Engineer: A leucine on a helix of our target, PTS permease, sits where a nanobody's framework and CDR3 meet.

The target is: MITLLRVDHRLLHGQVAFSWTQYVGADCILIANDSVPEDELRKTTIKLAKPPSVKLVIKNINDAIEAIKSGVTDKYNLFIVVESVNDAWRIACAIGEIKSINLGGIKAKEGSKNISKAINLLPTEIEQLQQLVGKGVEVEIRQVPNDRKQLFTECV

The starting nanobody is: QVQLVESGGGLVQAGGSLRLSCAASGFLDGIENTAWFRRAPGKEREFVAAIFRSGDGTFYTDSVKGRFTISRDHAKNTVSLQMNSLRPEDTAVYYCAALDTGSTTANDKTYWGQGTRVTVSA

Folding the sequences together gives this model.
């Protein structure tokens, strides 16, 4: 069962990894990313950040979608982490049971607008998130579980 | 862009020591960590050690714990690997790698050096 889909440009790091994993009761973390499976340093960086006693799986976006659709992940309390809004959008469009997306950290880029303290969005990313909201997906902003939940729709 | 240049490799007797250096140049503000990997003949490249930005942590593969020390000189933009009590099994090409997560371009980027050869004779 999917416990959370989180967007974080750093993927899995530090205290954020521990706090979210414990909060959602995850026993498996799926890092879904098209470049990380082939990037030795990024993969190692993520493995070093993993909470103890939690399974870590790293797959490209298509393989992640296929694994979820096949039901092989159903036995886990699955925490999904992606680095970008586009990757979250790809998964949420393919996996109908995703009802909420957490925006955790999205770094500033040229052309981006600051939506909240740690959340910077390009116009194309705003359009993708608005499309998901139109399909009934909640899009919420929190860096850590104890932060007050802030809805994306309230910031745009 | 980031450039990495390794140095300090060579031939050493078992039980000896070497110090590898990784000099970084370019736009370094976004480097999250720097790591050493090694590739032994006929084997896949494996993680050796990493140091995170601002000295927030060091990590080692089990086979080198207690023998190798990774350190950072911020003034020189250099990451070093002190290798003590070397064994023939440590024979490999050693690669420096750095992860840039602070770039204003679209994606995080990994940079690799060309490697420095370490040979440990029995």
């Amino acid at each position: 069962m999917i416990t959370l889909l989180r967007v974080d440009h750093r993927l899995l790091h530090g205290q954020v990894a521990f706090s979210w994993t414990q909060y959602v009761g995850a026993d498996c973390i799926l890092i879904a990313n098209d470049s990380v499976p082939e990037d030795e340093l990024r993969k190692t960086t993520i493995k070093l950040a993993k909470p103890p006693s939690v399974k870590l799986v790293i797959k490209n976006i298509n393989d992640a979608i296929e694994a979820i659709k096949s039901g092989v992940t159903d036995k886990y309390n699955l925490f999904i982490v992606v680095e970008s809004v586009n990757d979250a959008w790809r998964i949420a469009c393919a996996i109908g049971e995703i009802k909420s997306i957490n925006l955790g950290g999205i770094k500033a880029k040229e052309g981006s607008k600051n939506i909240s303290k740690a959340i910077n969005l390009l116009p194309t990313e705003i359009e993708q998130l608005q499309q998901l909201v139109g399909k009934g997906v909640e899009v919420e902003i929190r860096q850590v579980p104890n932060d007050r939940k802030q809805l994306f729709t309230e910031c745009v | 862009q980031v450039q990495l240049v390794e140095s300090g490799g060579g031939l050493v007797q078992a039980g000896g020591s070497l110090r590898l250096s990784c000099a970084a140049s370019g736009f370094l503000d976004g480097i999250e960590n720097t790591a050493w990997f090694r590739r032994a003949p006929g084997k896949e490249r494996e993680f050796v050690a990493a140091i995170f930005r601002s000295g927030d942590g060091t990590f080692y593969t089990d086979s080198v714990k207690g023998r190798f020390t990774i350190s950072r000189d911020h003034a020189k933009n250099t990451v070093s690997l002190q290798m003590n009590s070397l064994r023939p099994e440590d024979t490999a090409v050693y690669y420096c790698a750095a992860l840039d997560t602070g770039s204003t371009t679209a994606n995080d980027k990994t940079y690799w050096g060309q490697g420095t050869r370490v040979t440990v004779s029995a």

Analyst: That is target Leu41, numbering sequentially along each chain rather than by an antibody scheme. Every structure and outcome here is computed, and none is measured. Each variant alters the binder and is compared with the working design, the best so far, which only an improvement replaces.

Engineer: True or false: threonine in place of Asn33, in CDR1, weakens binding.

Analyst: True, predicted binding is weaker. Asn33 hydrogen-bonds to target Thr45. The threonine variant cannot be placed reliably, so its contacts offer no explanation.

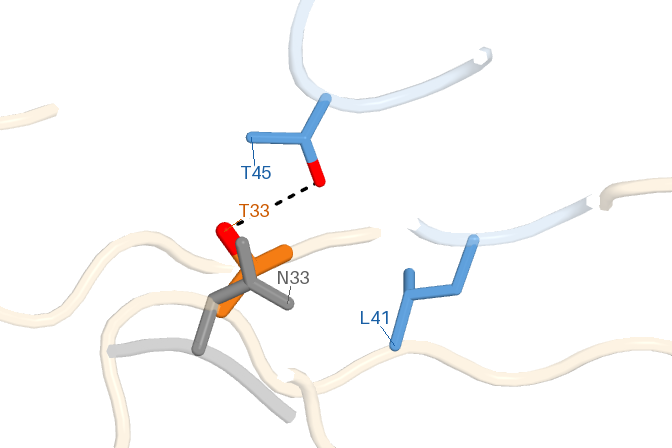
Threonine (orange) in place of Asn33 (gray), with target Leu41 and Thr45 in blue. Throughout, dashed lines are the polar contacts of just the one model drawn; a bond that most other predictions lack is treated as absent in the text.

Engineer: Does arginine in place of Thr104, in CDR3, make a stronger binder?

Analyst: Yes, stronger by prediction, and it is carried forward. Thr104 grazes target Lys109 and Glu110, while arginine finds no lasting partner, and binder Ser103 loses its backbone hydrogen bond to target Lys107. The contacts don't explain the gain.

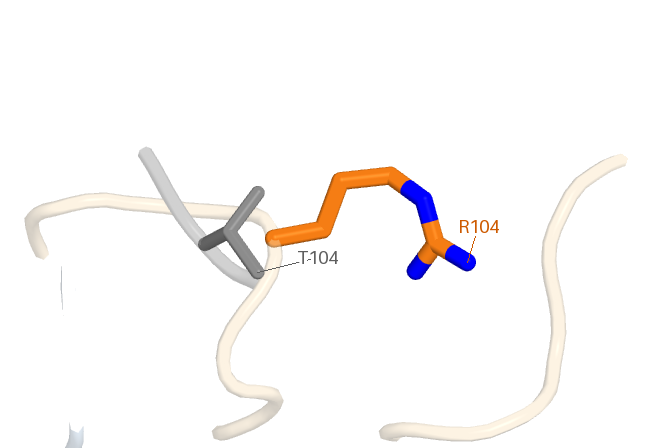
Arginine in place of Thr104.

Engineer: With tryptophan in place of Gly102, would the binder hold on more firmly?

Analyst: No, far less firmly, the model says. This CDR3 glycine makes a backbone hydrogen bond to target Lys107, and the variant has no dependable pose. The loop may need glycine's small size or flexibility.

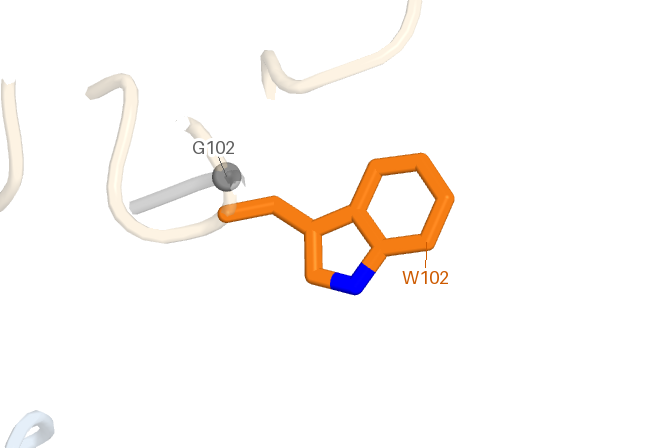
Tryptophan in place of Gly102, laid onto the earlier design's pose.

Engineer: Do glycine in place of Ala106 and serine in place of Asn107 weaken the interaction?

Analyst: No, the predicted interaction tightens, and both stay. The old CDR3 residues only brush the target. Gly106 now makes a backbone hydrogen bond to target Lys107, and Ser107 hydrogen-bonds to target Glu83. Either substitution could be responsible.

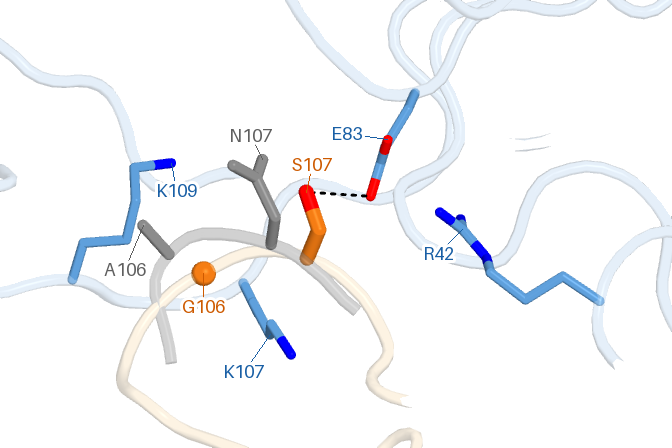
Glycine in place of Ala106 and serine in place of Asn107, with target Arg42, Glu83, Lys107 and Lys109.

Engineer: With serine in place of Asp108, how does the binder compare?

Analyst: It is predicted to bind better and becomes the working design. Aspartate rests against target Arg42, whereas serine makes a backbone hydrogen bond to target Glu83, although binder Ser107 loses its own bond there. Removing a negative charge near that glutamate may help.

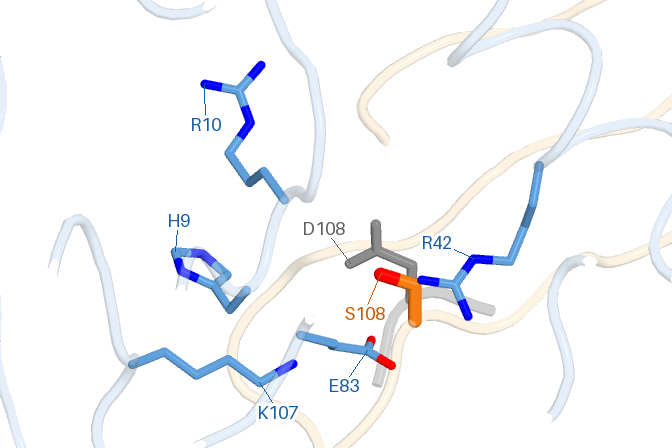
Serine in place of Asp108, with target His9, Arg10, Arg42, Glu83 and Lys107.

Engineer: True or false: histidine in place of Thr110, in CDR3, weakens binding.

Analyst: True, computed binding is much weaker. Threonine hydrogen-bonds to target Asp39 and lies against target Leu41. Histidine yields no trustworthy pose, perhaps because its ring is too large for that spot.

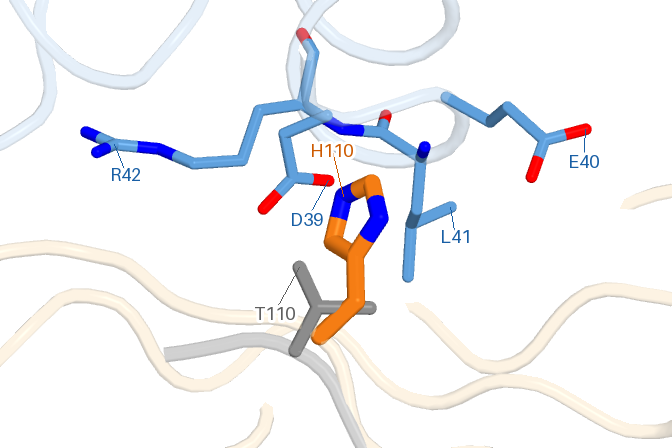
Histidine in place of Thr110, laid onto the earlier pose, with target Asp39, Glu40, Leu41 and Arg42.

Engineer: Is the variant with proline in place of Ala98 a stronger binder?

Analyst: No, it is expected to be far weaker. Ala98, early in CDR3, only skims target Leu41, and the variant's placement is uncertain. Proline may distort the backbone supporting the loop.

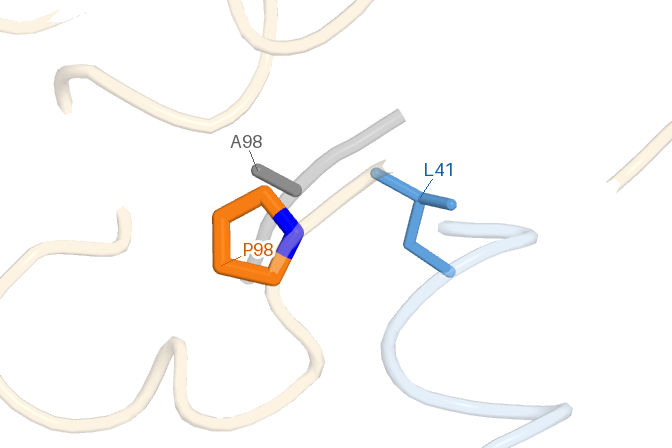
Proline in place of Ala98, with target Leu41.

Engineer: Would threonine in place of Asn33, plus asparagine in place of Phe52 in CDR2, give a firmer hold?

Analyst: No, the modelled hold is far looser. Thr33 keeps the hydrogen bond to target Thr45, but where Phe52 covers target Thr45 and Leu48, asparagine hardly reaches Leu48. The pose shifts, and binder Arg45 loses its salt bridge to target Glu40. This pair alone cannot apportion the blame.

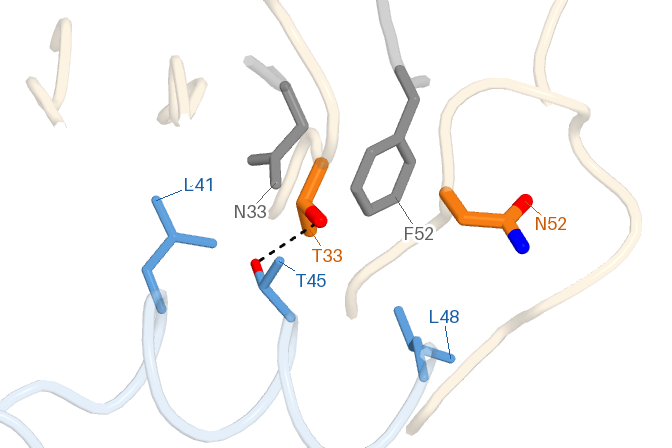
Threonine in place of Asn33 and asparagine in place of Phe52, with target Leu41, Thr45 and Leu48.

Engineer: Do tyrosine in place of Ser107 and asparagine in place of Ser108 weaken the interaction?

Analyst: No, it tightens in the prediction, and both join the working design. Ser107 makes only glancing contact, while tyrosine leans on target Lys109. Like Ser108, Asn108 hydrogen-bonds to target Glu83, but it also bonds to the backbone of target His9 and meets target Arg42. Longer reach plausibly helps at either position.

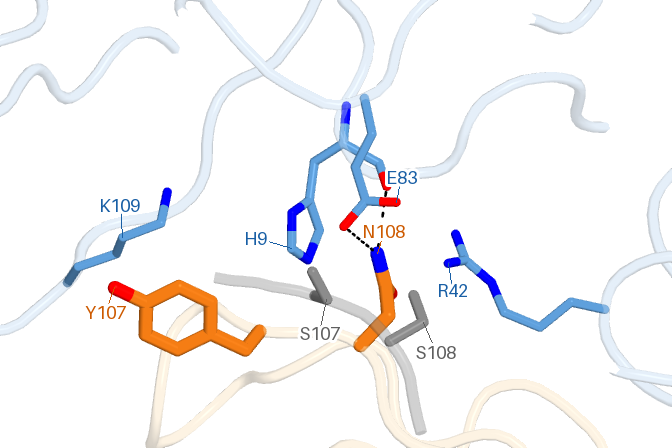
Tyrosine in place of Ser107 and asparagine in place of Ser108, with target His9, Arg42, Glu83 and Lys109.

Engineer: How does the binder fare with aspartate in place of Asn33 and isoleucine in place of Leu99?

Analyst: Predicted binding is worse. Position 33 trades its hydrogen bond to target Thr45 for a salt bridge to target Arg10, which binder Glu32 loses. In CDR3, isoleucine keeps leucine's contacts with target Leu41 and Arg42 but misses Thr45. Uncovering that threonine may be the cost.

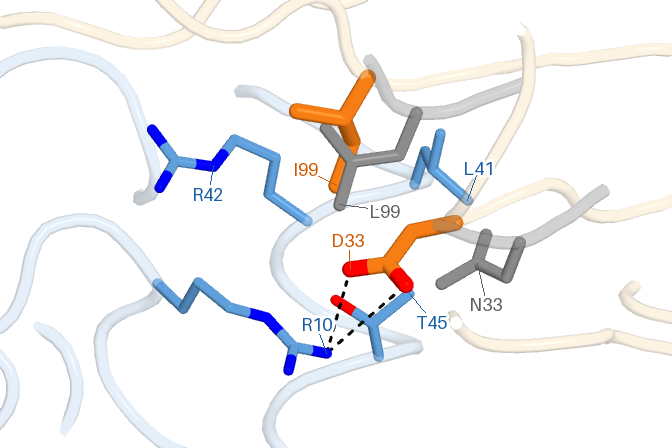
Aspartate in place of Asn33 and isoleucine in place of Leu99, with target Arg10, Leu41, Arg42 and Thr45.

Engineer: True or false: serine in place of Thr101 with tyrosine in place of Asn108 weakens binding.

Analyst: True, this CDR3 pair is modelled as weaker. Serine gives up threonine's packing against target Arg10. Tyrosine lies against target His9, Arg10 and Arg42 without asparagine's hydrogen bonds. Either loss could matter.

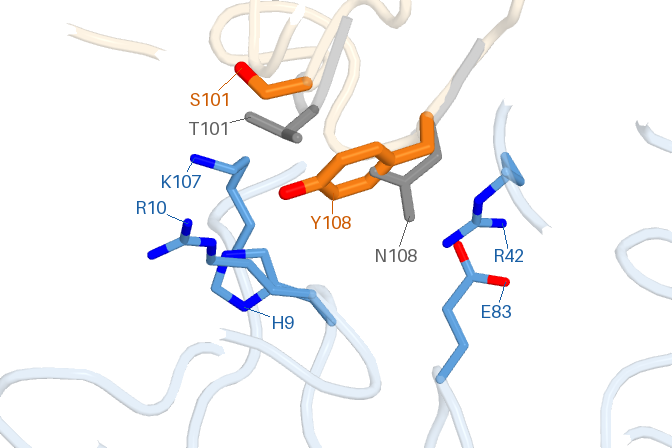
Serine in place of Thr101 and tyrosine in place of Asn108, with target His9, Arg10, Arg42 and Glu83.

Engineer: Does arginine in place of Thr101 make a stronger binder?

Analyst: No, a weaker one by prediction. Packing against target Arg10 gives way to a backbone hydrogen bond to target Lys107, with two positive charges now close together. Repulsion may contribute, as may binder Leu99 leaving target Leu41 and Thr45.

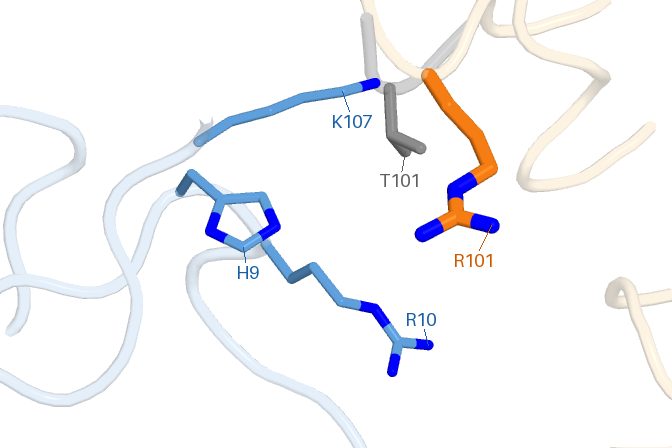
Arginine in place of Thr101, with target His9, Arg10 and Lys107.

Engineer: Would tryptophan in place of Glu32 and threonine in place of Gly106 give a firmer hold?

Analyst: No, the expected hold is much weaker. CDR1 loses Glu32's salt bridge to target Arg10, Gly106's faint contacts vanish, and neither newcomer engages steadily. Binder Arg53 also ends up near target Arg10, so charge may matter, though neither substitution is isolated.

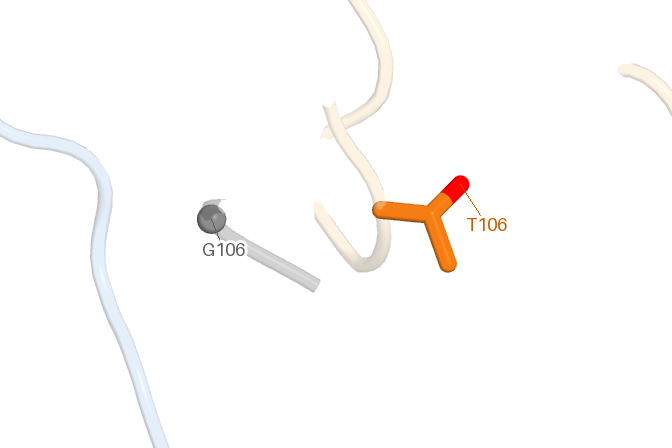
Threonine in place of Gly106, with the old binder laid onto the new pose.

Engineer: Does asparagine in place of Phe52, on its own, weaken the interaction?

Analyst: Yes, greatly, in the prediction. The ring's packing against target Thr45 and Leu48 dwindles to a light touch on Leu48, and binder Arg45 again loses its salt bridge. A small polar side chain seems ill suited to this greasy patch, which could also explain the earlier pairing with Thr33.

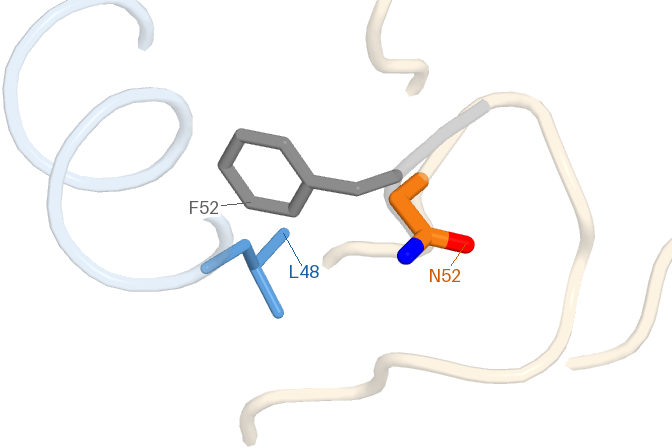
Asparagine in place of Phe52, with target Leu48 and the old binder laid onto the new pose.

Engineer: How does leucine in place of Phe52 compare?

Analyst: It is predicted to bind comparably, so phenylalanine stays. Leucine keeps contact with target Thr45 but not Leu48, and other contacts come and go. Hydrophobic bulk may matter more here than an aromatic ring.

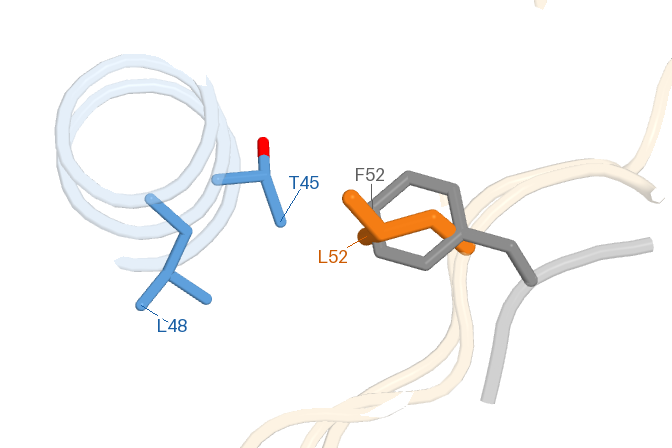
Leucine in place of Phe52, with target Thr45 and Leu48.

Engineer: True or false: serine in place of Phe52 with glycine in place of Tyr107 weakens binding.

Analyst: True, computed binding falls sharply. Serine scarcely reaches target Leu48, glycine gives up tyrosine's contact with target Lys109, and the binder shifts. Removing both rings probably sacrifices too much packing.

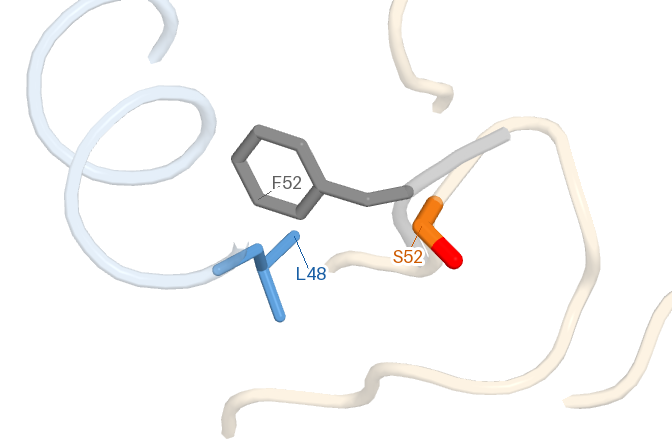
Serine in place of Phe52, with target Leu48 and the old binder laid onto the new pose.

Engineer: Is the variant with valine in place of Ala97 and leucine in place of Tyr107 stronger?

Analyst: No, it is predicted to be weaker. At the base of CDR3, valine presses on target Leu41, which alanine only grazes, but binder Leu99 loses target Leu41 and Thr45. Leu107 also drops tyrosine's contact with target Lys109. The losses apparently outweigh the gain.

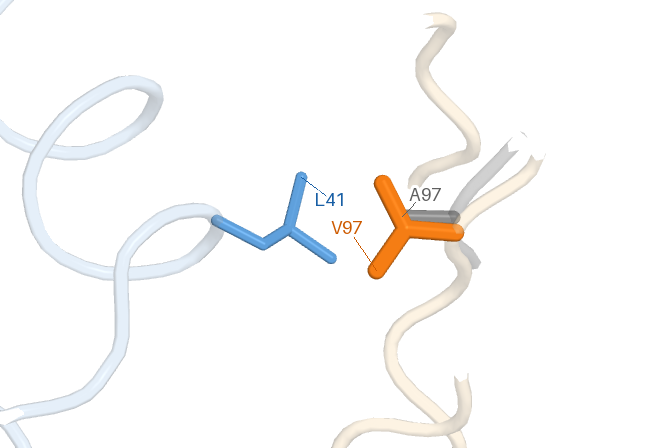
Valine in place of Ala97, with target Leu41.

Engineer: Which design is best overall?

Analyst: The one carrying Arg104, Gly106, Tyr107 and Asn108, predicted to bind far better than the start, with a confidently modelled interface.

Its sequence is: QVQLVESGGGLVQAGGSLRLSCAASGFLDGIENTAWFRRAPGKEREFVAAIFRSGDGTFYTDSVKGRFTISRDHAKNTVSLQMNSLRPEDTAVYYCAALDTGSRTGYNKTYWGQGTRVTVSA

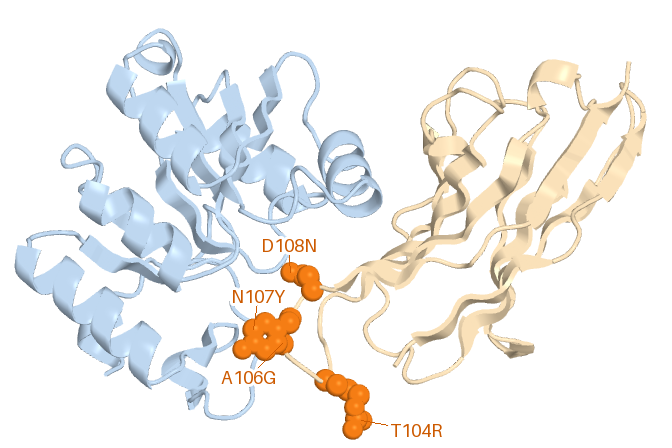
The final complex, with the target pale blue, the binder pale orange and side chains that differ from the start as orange spheres.

Engineer: What does this target want from a binder?

Analyst: The predictions favor hydrophobic cover along the target helix at Leu41, Thr44, Thr45 and Leu48. The binder supplies it through Leu99, phenylalanine or leucine at 52, and the unvaried Phe37, Phe47 and Phe59.

Around that patch they favor matched polar partners: binder Glu32 for target Arg10, Asn33 for target Thr45, Arg45 for target Glu40, Thr110 for target Asp39, and a neutral Asn108 for target His9 and Glu83. Binder Thr101 and Tyr107 add packing against target Arg10 and Lys109, respectively. Several of these preferences rest only on contacts or paired substitutions.

In the binder, the predictions disfavor small polar residues at 52, threonine at 33, proline at 98, arginine at 101, and bulky rings at 102 or 110.